# Shaping a minibinder for an Agathobaculum substrate-binding domain-containing protein

Target sequence, possibly one domain of the protein: MKKLTIKDIAKMAGVSHTEDGYRTGLAYFTRCIKGKKSIATGILCISDHFALGVMQAAVETGVDIPGQISLIGFDDVSFASLPKIQLTTISQPKEEICEAAVQTLEELIAADGPAPISCKTIEPVLVRRDTCGPSGGRALW

Starting binder, 66 residues: LKEQIRRALDEVEGYRDRARNDGDVLLAIKFRIPIDVDGRSYDLDIELTYKPSGKIILRIRPERRP

Predicted structure:
Amino acid sequence: MKKLTIKDIAKMAGVSHTEDGYRTGLAYFTRCIKGKKSIATGILCISDHFALGVMQAAVETGVDIPGQISLIGFDDVSFASLPKIQLTTISQPKEEICEAAVQTLEELIAADGPAPISCKTIEPVLVRRDTCGPSGGRALW
Amino acid sequence: LKEQIRRALDEVEGYRDRARNDGDVLLAIKFRIPIDVDGRSYDLDIELTYKPSGKIILRIRPERRP
Repeated sequence: MKKLTIKDIAKMAGVSHTEDGYRTGLAYFTRCIKGKKSIATGILCISDHFALGVMQAAVETGVDIPGQISLIGFDDVSFASLPKIQLTTISQPKEEICEAAVQTLEELIAADGPAPISCKTIEPVLVRRDTCGPSGGRALW
Repeated sequence: LKEQIRRALDEVEGYRDRARNDGDVLLAIKFRIPIDVDGRSYDLDIELTYKPSGKIILRIRPERRP
């Protein structure tokens, strides 16, 4: 049995926007319910605003978050921590970005040649709240 | 300098590209931040690429402005 992935949901998403999240989520949840697909999955959204729209669609279609599907936003914006929202999300690694930016700019200033390009691999920071349940094996329609 | 960059990142959501069809990238976020250092002007092109693996690739390219 093949699980629906976060990549599959992301292919449906456009520019970050709550309205886009709602339309995409509504289409996805309706298709899963109609198709009677029993697939456990989590959704990783491209932004907290998009995730908020998906939450609205879940309410309209009767999908329980996190009971039936886990939801992860992105950015950790101010509304993510509101009591009625409590969105699990990924915060941007701003300190690491700033440190790398300073270092790279200092290298450009010191060099007499072409601009350097910094490329680093960074670990994401997950801010766990209430929109994620246990992973593995939960059925989705 | 660091504070200037931090403040710009806090104020700008960044330009976001959606996932590619080949599935190698979940999300790319691009920033262009103007920076002034010691009377000289620079632009910082910053790109965050979020991979399906859960890793983030950070690319930074500074550029001198005339």

The site includes a target helix running from K94 to I109, a target strand from S118 to I122, and a patch around target I46, F74 and D75. The binder presents a helix and four strands. Every structure here is a model, and every gain, loss or tie in affinity is a computed estimate rather than a measurement.

Mutations are always in the binder. Each variant is built on and compared with the reference, the best design so far.

## The binder's loops, third strand and helix

Problem: What does R18M/Y50F, in a loop and the third strand, do to the starting design?

Solution: Predicted affinity increases, and this variant becomes the reference. Binder R18 only grazes target A13, whereas methionine lies against target K11, A13, L44 and I46. Position 50 trades target F74 for I90, P124 and W141. A flexible nonpolar chain plausibly suits the patch at 18, but the credit cannot be divided.

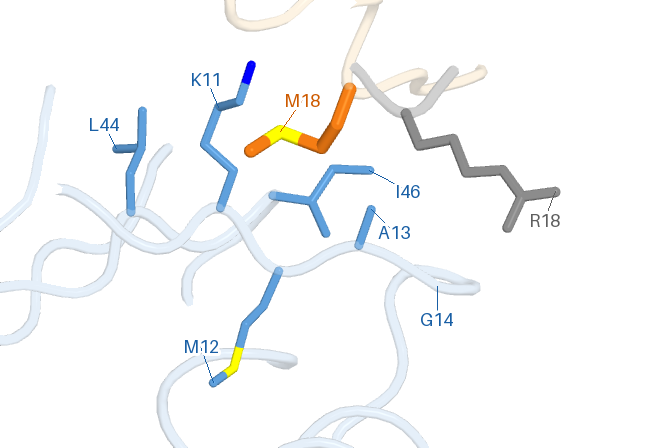
R18M near target K11, A13, L44 and I46, with the old side chain gray, the new one orange and target residues blue. Here and below, any dashes link polar atoms that lie close in one sampled model; only those that persist from model to model count as bonds in the text.

Problem: How does K2F/P62A, in the helix and fourth strand, compare?

Solution: Predicted affinity is about the same, so the reference stays. Phenylalanine gives up the salt bridge to target E95 but rests on target C98, E99 and V102. Alanine keeps target T104, L105 and L108 while losing P116. These changes may be minor, or may offset each other.

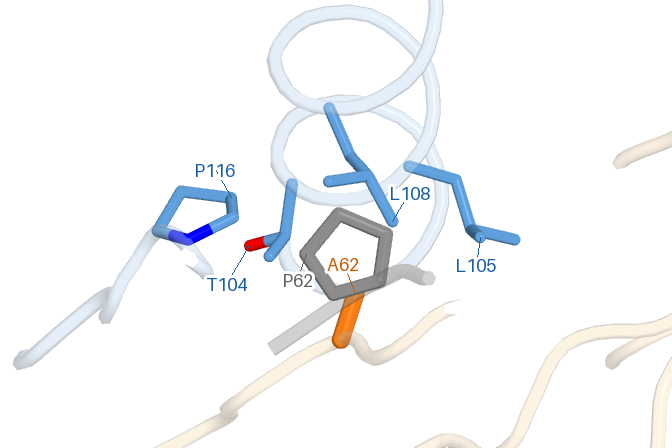
P62A beside target T104, L105, L108 and P116.

Problem: What follows from F50Y/P52T, which restores the tyrosine and alters a nearby loop?

Solution: The variant comes out ahead in the prediction, and both mutations are kept. Tyrosine regains target F74 and holds I90, leaving P124 and W141. Threonine reaches target I6, where proline has no lasting partner. Either could be responsible. The reference now differs from the start by R18M/P52T.

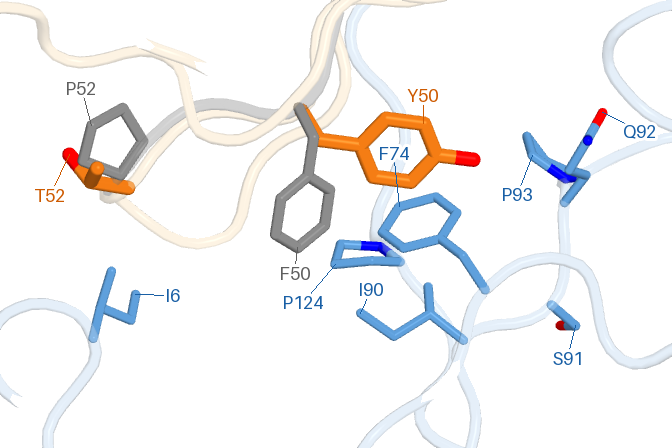
F50Y/P52T with target I6, F74, I90 and P124.

Problem: What is the effect of I5R in the helix?

Solution: Predicted affinity decreases sharply, and the mutation is dropped. Binder I5 nestles among target C98, A101 and V102, a nonpolar surface that probably cannot accommodate a long, charged chain. The variant has no reliable placement on the target, so its own contacts are unknown.

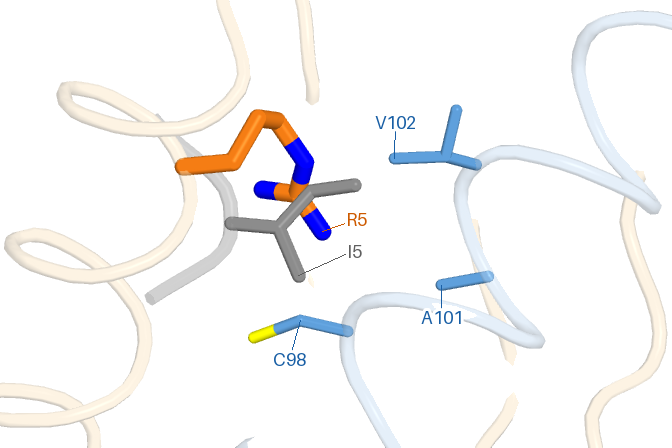
I5R laid onto the earlier design's pose, near target C98, A101 and V102.

## Around the binder's sheet

Problem: How does R16Y/I56S, in the first and fourth strands, fare?

Solution: It falls far behind in the prediction and is discarded. Binder R16 forms a salt bridge with target D75 and a hydrogen bond to the backbone of target I46. Tyrosine loses both, although it hydrogen-bonds to D75 and touches target H17, I46, S47 and F74. Serine retains the backbone bond to target I122 but loses P93 and P124. Both the lost charge and the lost nonpolar bulk could matter.

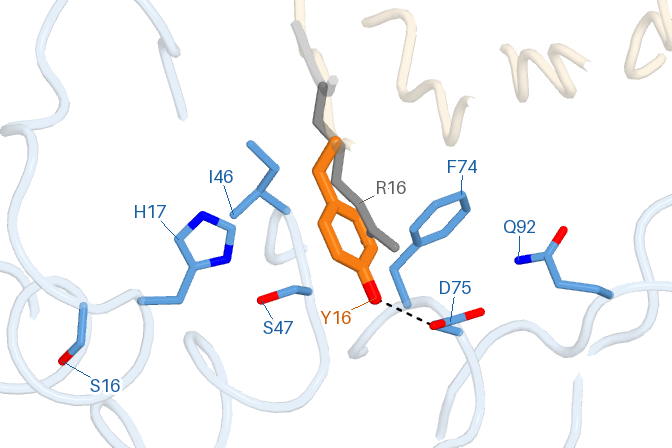
R16Y among target H17, I46, S47, F74 and D75.

Problem: What about R20E/S41A, in a loop and the third strand?

Solution: The prediction shows little change, and neither is adopted. Position 20 only skims target K11 with either charge, and position 41 makes no consistent contact before or after. Both seem peripheral.

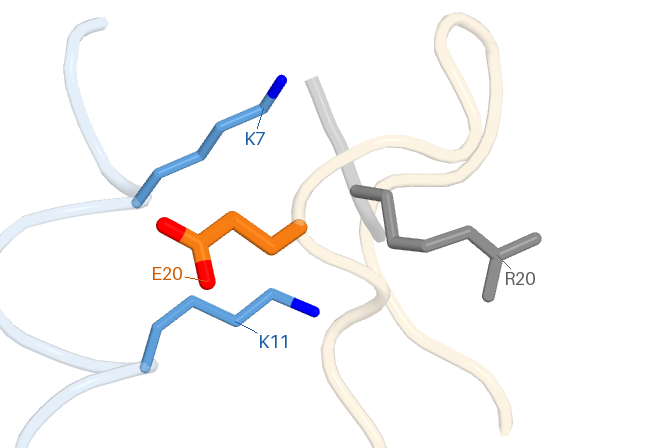
R20E near target K7 and K11.

Problem: Where does Y50E/I60V, in the third and fourth strands, land?

Solution: Predicted affinity decreases, so the reference stands. Tyrosine lies against target F74 and I90, but glutamate merely brushes them and target L44, and its charge is probably a poor match for these nonpolar residues. Valine keeps target A100, A101 and the backbone bond to S118, but loses T104. This variant alone cannot apportion the loss.

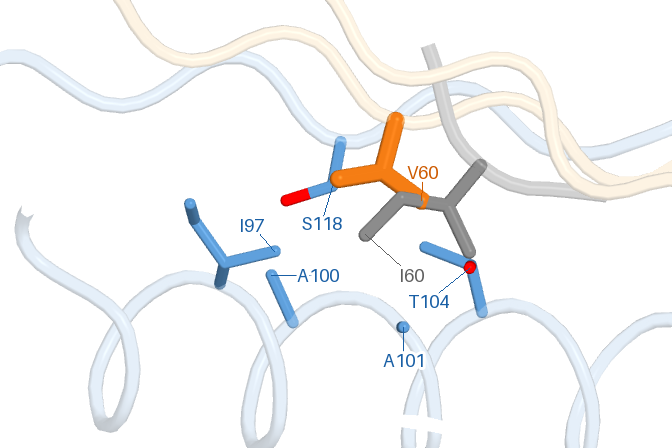
I60V beside target A100, A101, T104 and S118.

Problem: What comes of E13S/I57T, in a loop and the fourth strand?

Solution: The pair comes out behind in the prediction and is not kept. Binder E13 hydrogen-bonds to target S16, despite sitting near the like charge of target D75; serine has no stable contact. Binder I57 rests on target T121, while threonine only grazes target C119 and K120. Any relief from repulsion apparently fails to repay the lost contacts.

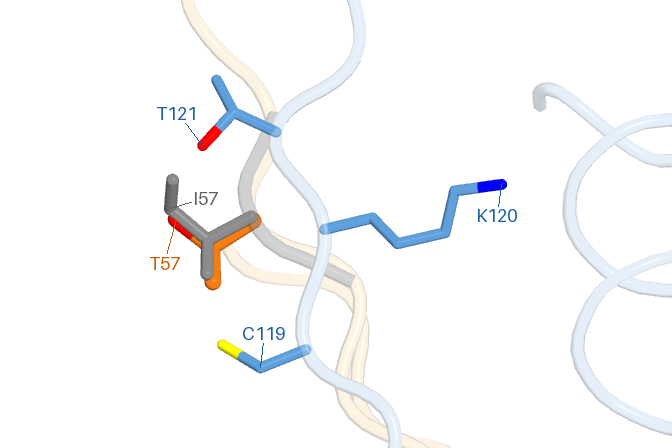
I57T near target C119, K120 and T121.

## Along the target helix

Problem: What does L44Y/R64Q, in the third and fourth strands, do?

Solution: Predicted affinity decreases steeply, and the variant is set aside. Binder position 44 touches target L105 as either residue. Binder R64 leans on target L108 and hydrogen-bonds to its backbone, whereas glutamine disengages. Binder Y42 also loses target L105 and L108. Crowding by the new tyrosine, loss of the arginine, or both could explain this.

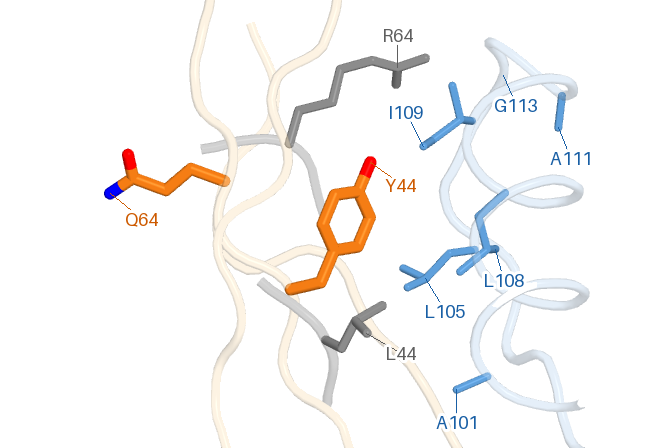
L44Y/R64Q with target A101, L105, L108 and I109.

Problem: How does R6M, in the helix, compare?

Solution: Predicted affinity decreases, so arginine stays. Both side chains lie along target K94 and C98, but only arginine forms a salt bridge with target E95. That charge pair is the likely difference. Binder L48 also loses target P93, but this happens in the neutral R20E/S41A too.

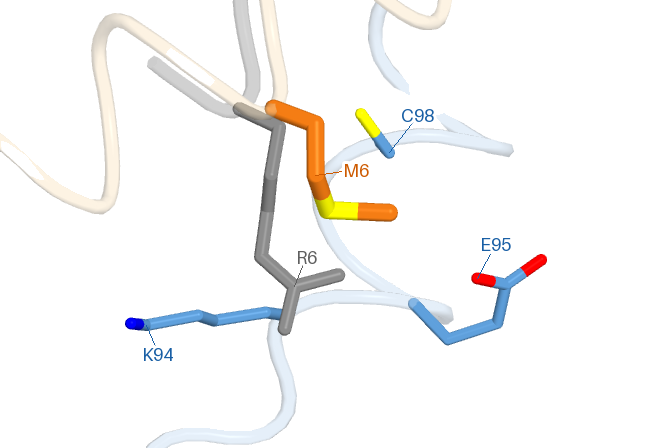
R6M beside target K94, E95 and C98.

Problem: What happens with M18L/Y42W, in a loop and the third strand?

Solution: The prediction puts it far behind, and neither mutation is retained. Leucine touches target K11, M12 and A13 but misses the L44 and I46 that methionine reaches. Tryptophan keeps only target L108, giving up L105 and I109. Shape seems to matter beyond hydrophobicity, although the two effects are not separated.

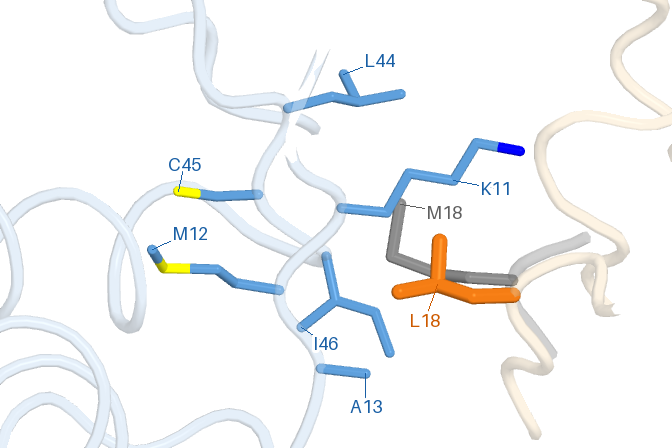
M18L with target K11, M12, A13, L44 and I46.

## The D75 patch, the K11 edge and the helix–strand surface

Problem: What does R16Y do by itself?

Solution: Predicted affinity decreases greatly, and the reference is unchanged. Here tyrosine only brushes target F74, and arginine's bonds to target D75 and the I46 backbone are gone. Binder M18 also slips off target A13 and L44. Arginine probably anchors this region. R16Y is enough for a large loss, so the cost of I56S remains unknown.

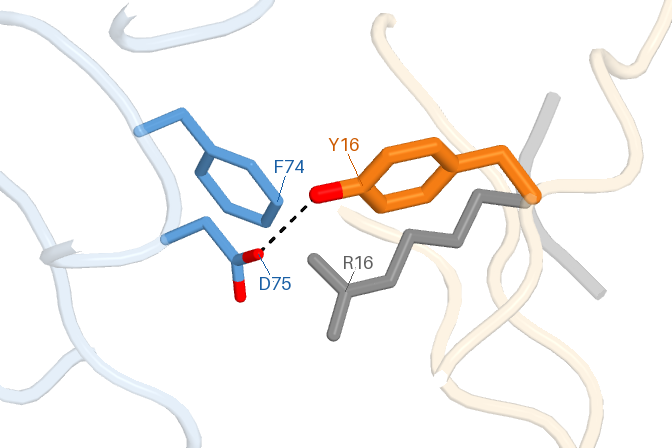
R16Y near target F74 and D75, with the old binder laid onto the new pose.

Problem: How does I5V/L58S, in the helix and fourth strand, fare?

Solution: Predicted affinity holds roughly level, and the pair is not adopted. Valine keeps target C98 and V102 but loses A101; unlike arginine, it remains compact and nonpolar. Serine gives up target I97 and I122, but preserves the backbone pairing with target K120 and adds a hydrogen bond to that backbone, which may compensate.

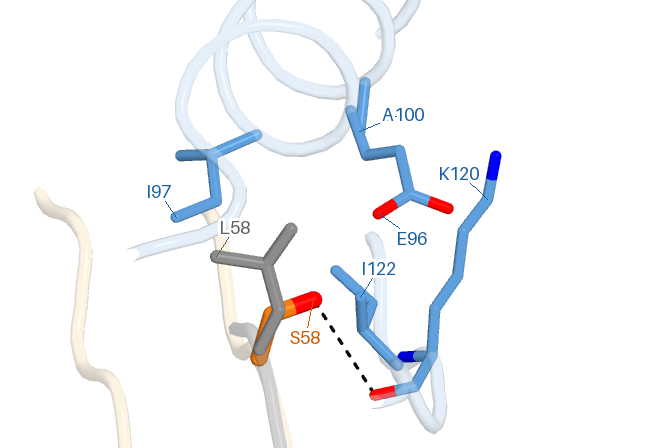
L58S near target I97, K120 and I122.

Problem: What is the effect of E13D/R61K, in a loop and the fourth strand?

Solution: It ties with the reference in the prediction and is not carried forward. Aspartate still hydrogen-bonds to target S16 near D75, and lysine still rests on target I117. Charges and partners are conserved, which fits the outcome.

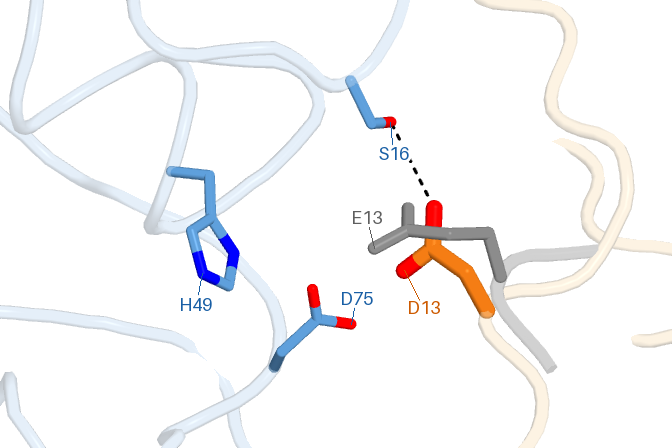
E13D with target S16 and D75.

Problem: What does the loop mutation A19E do?

Solution: Predicted affinity scarcely moves, so the reference remains. Alanine lightly touches target K11. Glutamate settles against target A13 and forms no salt bridge with the lysine, so its charge seems to go unused.

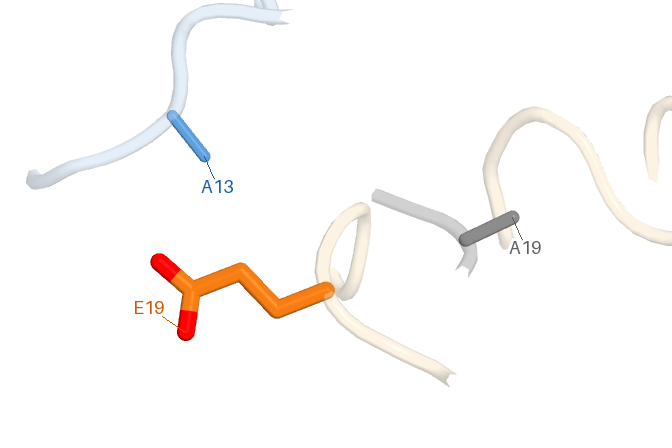
A19E near target A13, with the old binder laid onto the new pose.

Problem: And A19P, at the same position?

Solution: Predicted affinity increases, making this the new reference. A glancing contact with target K11 becomes a hydrogen bond from the binder's backbone, though binder I29 loses target F74. Proline restricts backbone motion and may hold the loop in a suitable shape, as alanine and glutamate would not.

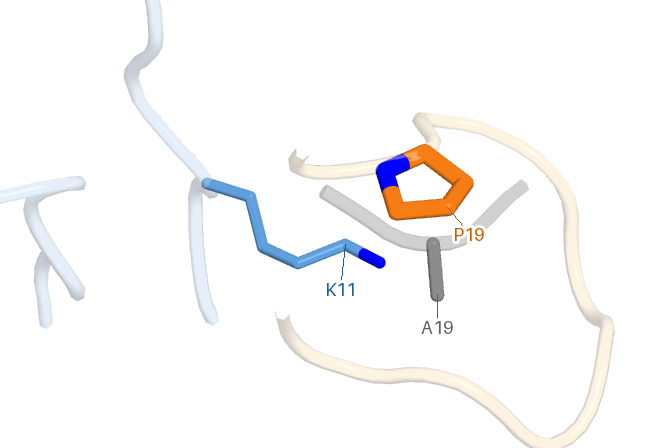
A19P beside target K11.

Problem: How does K2F/R59T, in the helix and fourth strand, compare?

Solution: The prediction is essentially unchanged, and neither is kept. Phenylalanine replaces salt bridges to target E95 and E99 with nonpolar contact at E99, retaining C98 and V102. Binder R59 lies on target C119, while threonine only skims target I117, S118 and C119. A second neutral pair containing K2F suggests that position 2 is tolerant.

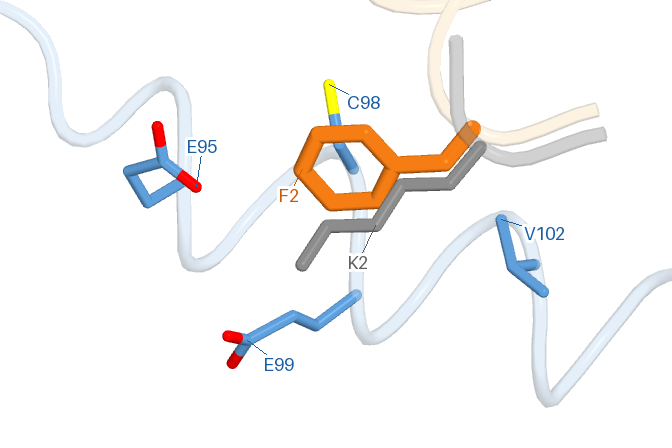
K2F with target E95, C98, E99 and V102.

Problem: What does I60V do by itself?

Solution: Predicted affinity stays about level, and the reference keeps isoleucine. Valine again loses target T104 while holding A100, A101 and the backbone bond to S118. This points to Y50E as the likelier cause of the Y50E/I60V loss, although the reference has since gained A19P.

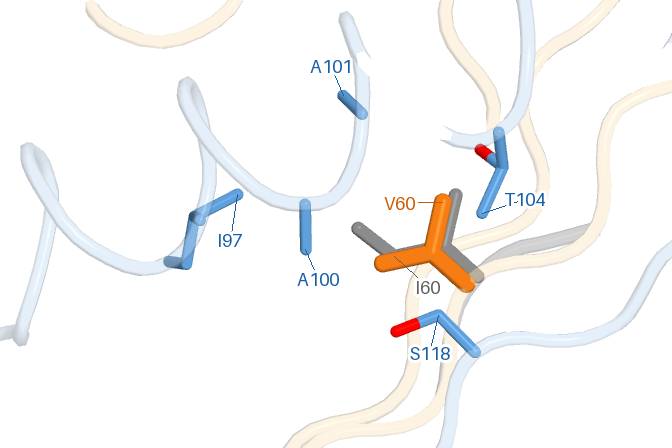
I60V beside target A100, A101, T104 and S118.

## What this target wants from a binder

The best design carries R18M/A19P/P52T. It comes out far ahead of the start in the prediction, with a confidently modelled interface.

Its sequence: LKEQIRRALDEVEGYRDMPRNDGDVLLAIKFRIPIDVDGRSYDLDIELTYKTSGKIILRIRPERRP

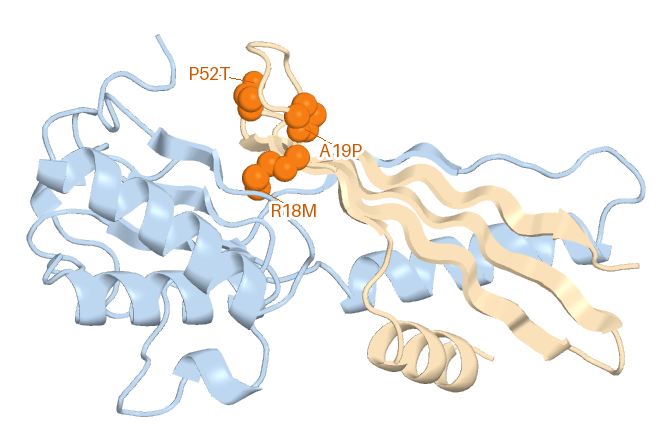
The whole final complex, target pale blue and binder pale orange, with side chains that differ from the start as orange spheres.

The predictions favor a compact nonpolar residue at binder position 5, facing target C98 and V102, and arginines at 6 and 16 to pair with target E95 and D75. They also favor proline at 19, with its backbone bond to target K11.

Evidence from paired mutations is less direct. It supports methionine at binder position 18 for target L44 and I46, an aromatic ring at 50 for target F74 and I90, and tyrosine at 42 for target L105, L108 and I109. Binder T52 arrives in a favorable pair but has no regular contact in the final model.

Binder positions 56, 58 and 60 pair their backbones with target I122, K120 and S118, extending the sheet. Some side-chain trimming appears tolerated at 58 and 60, as do the substitutions tried at binder positions 2, 20, 41, 59, 61 and 62.

The predictions argue against arginine at binder position 5, removing the charge at 6 or 16, and probably an acid at 50. They also disfavor E13S/I57T, L44Y/R64Q and M18L/Y42W, without showing which member of each pair is responsible.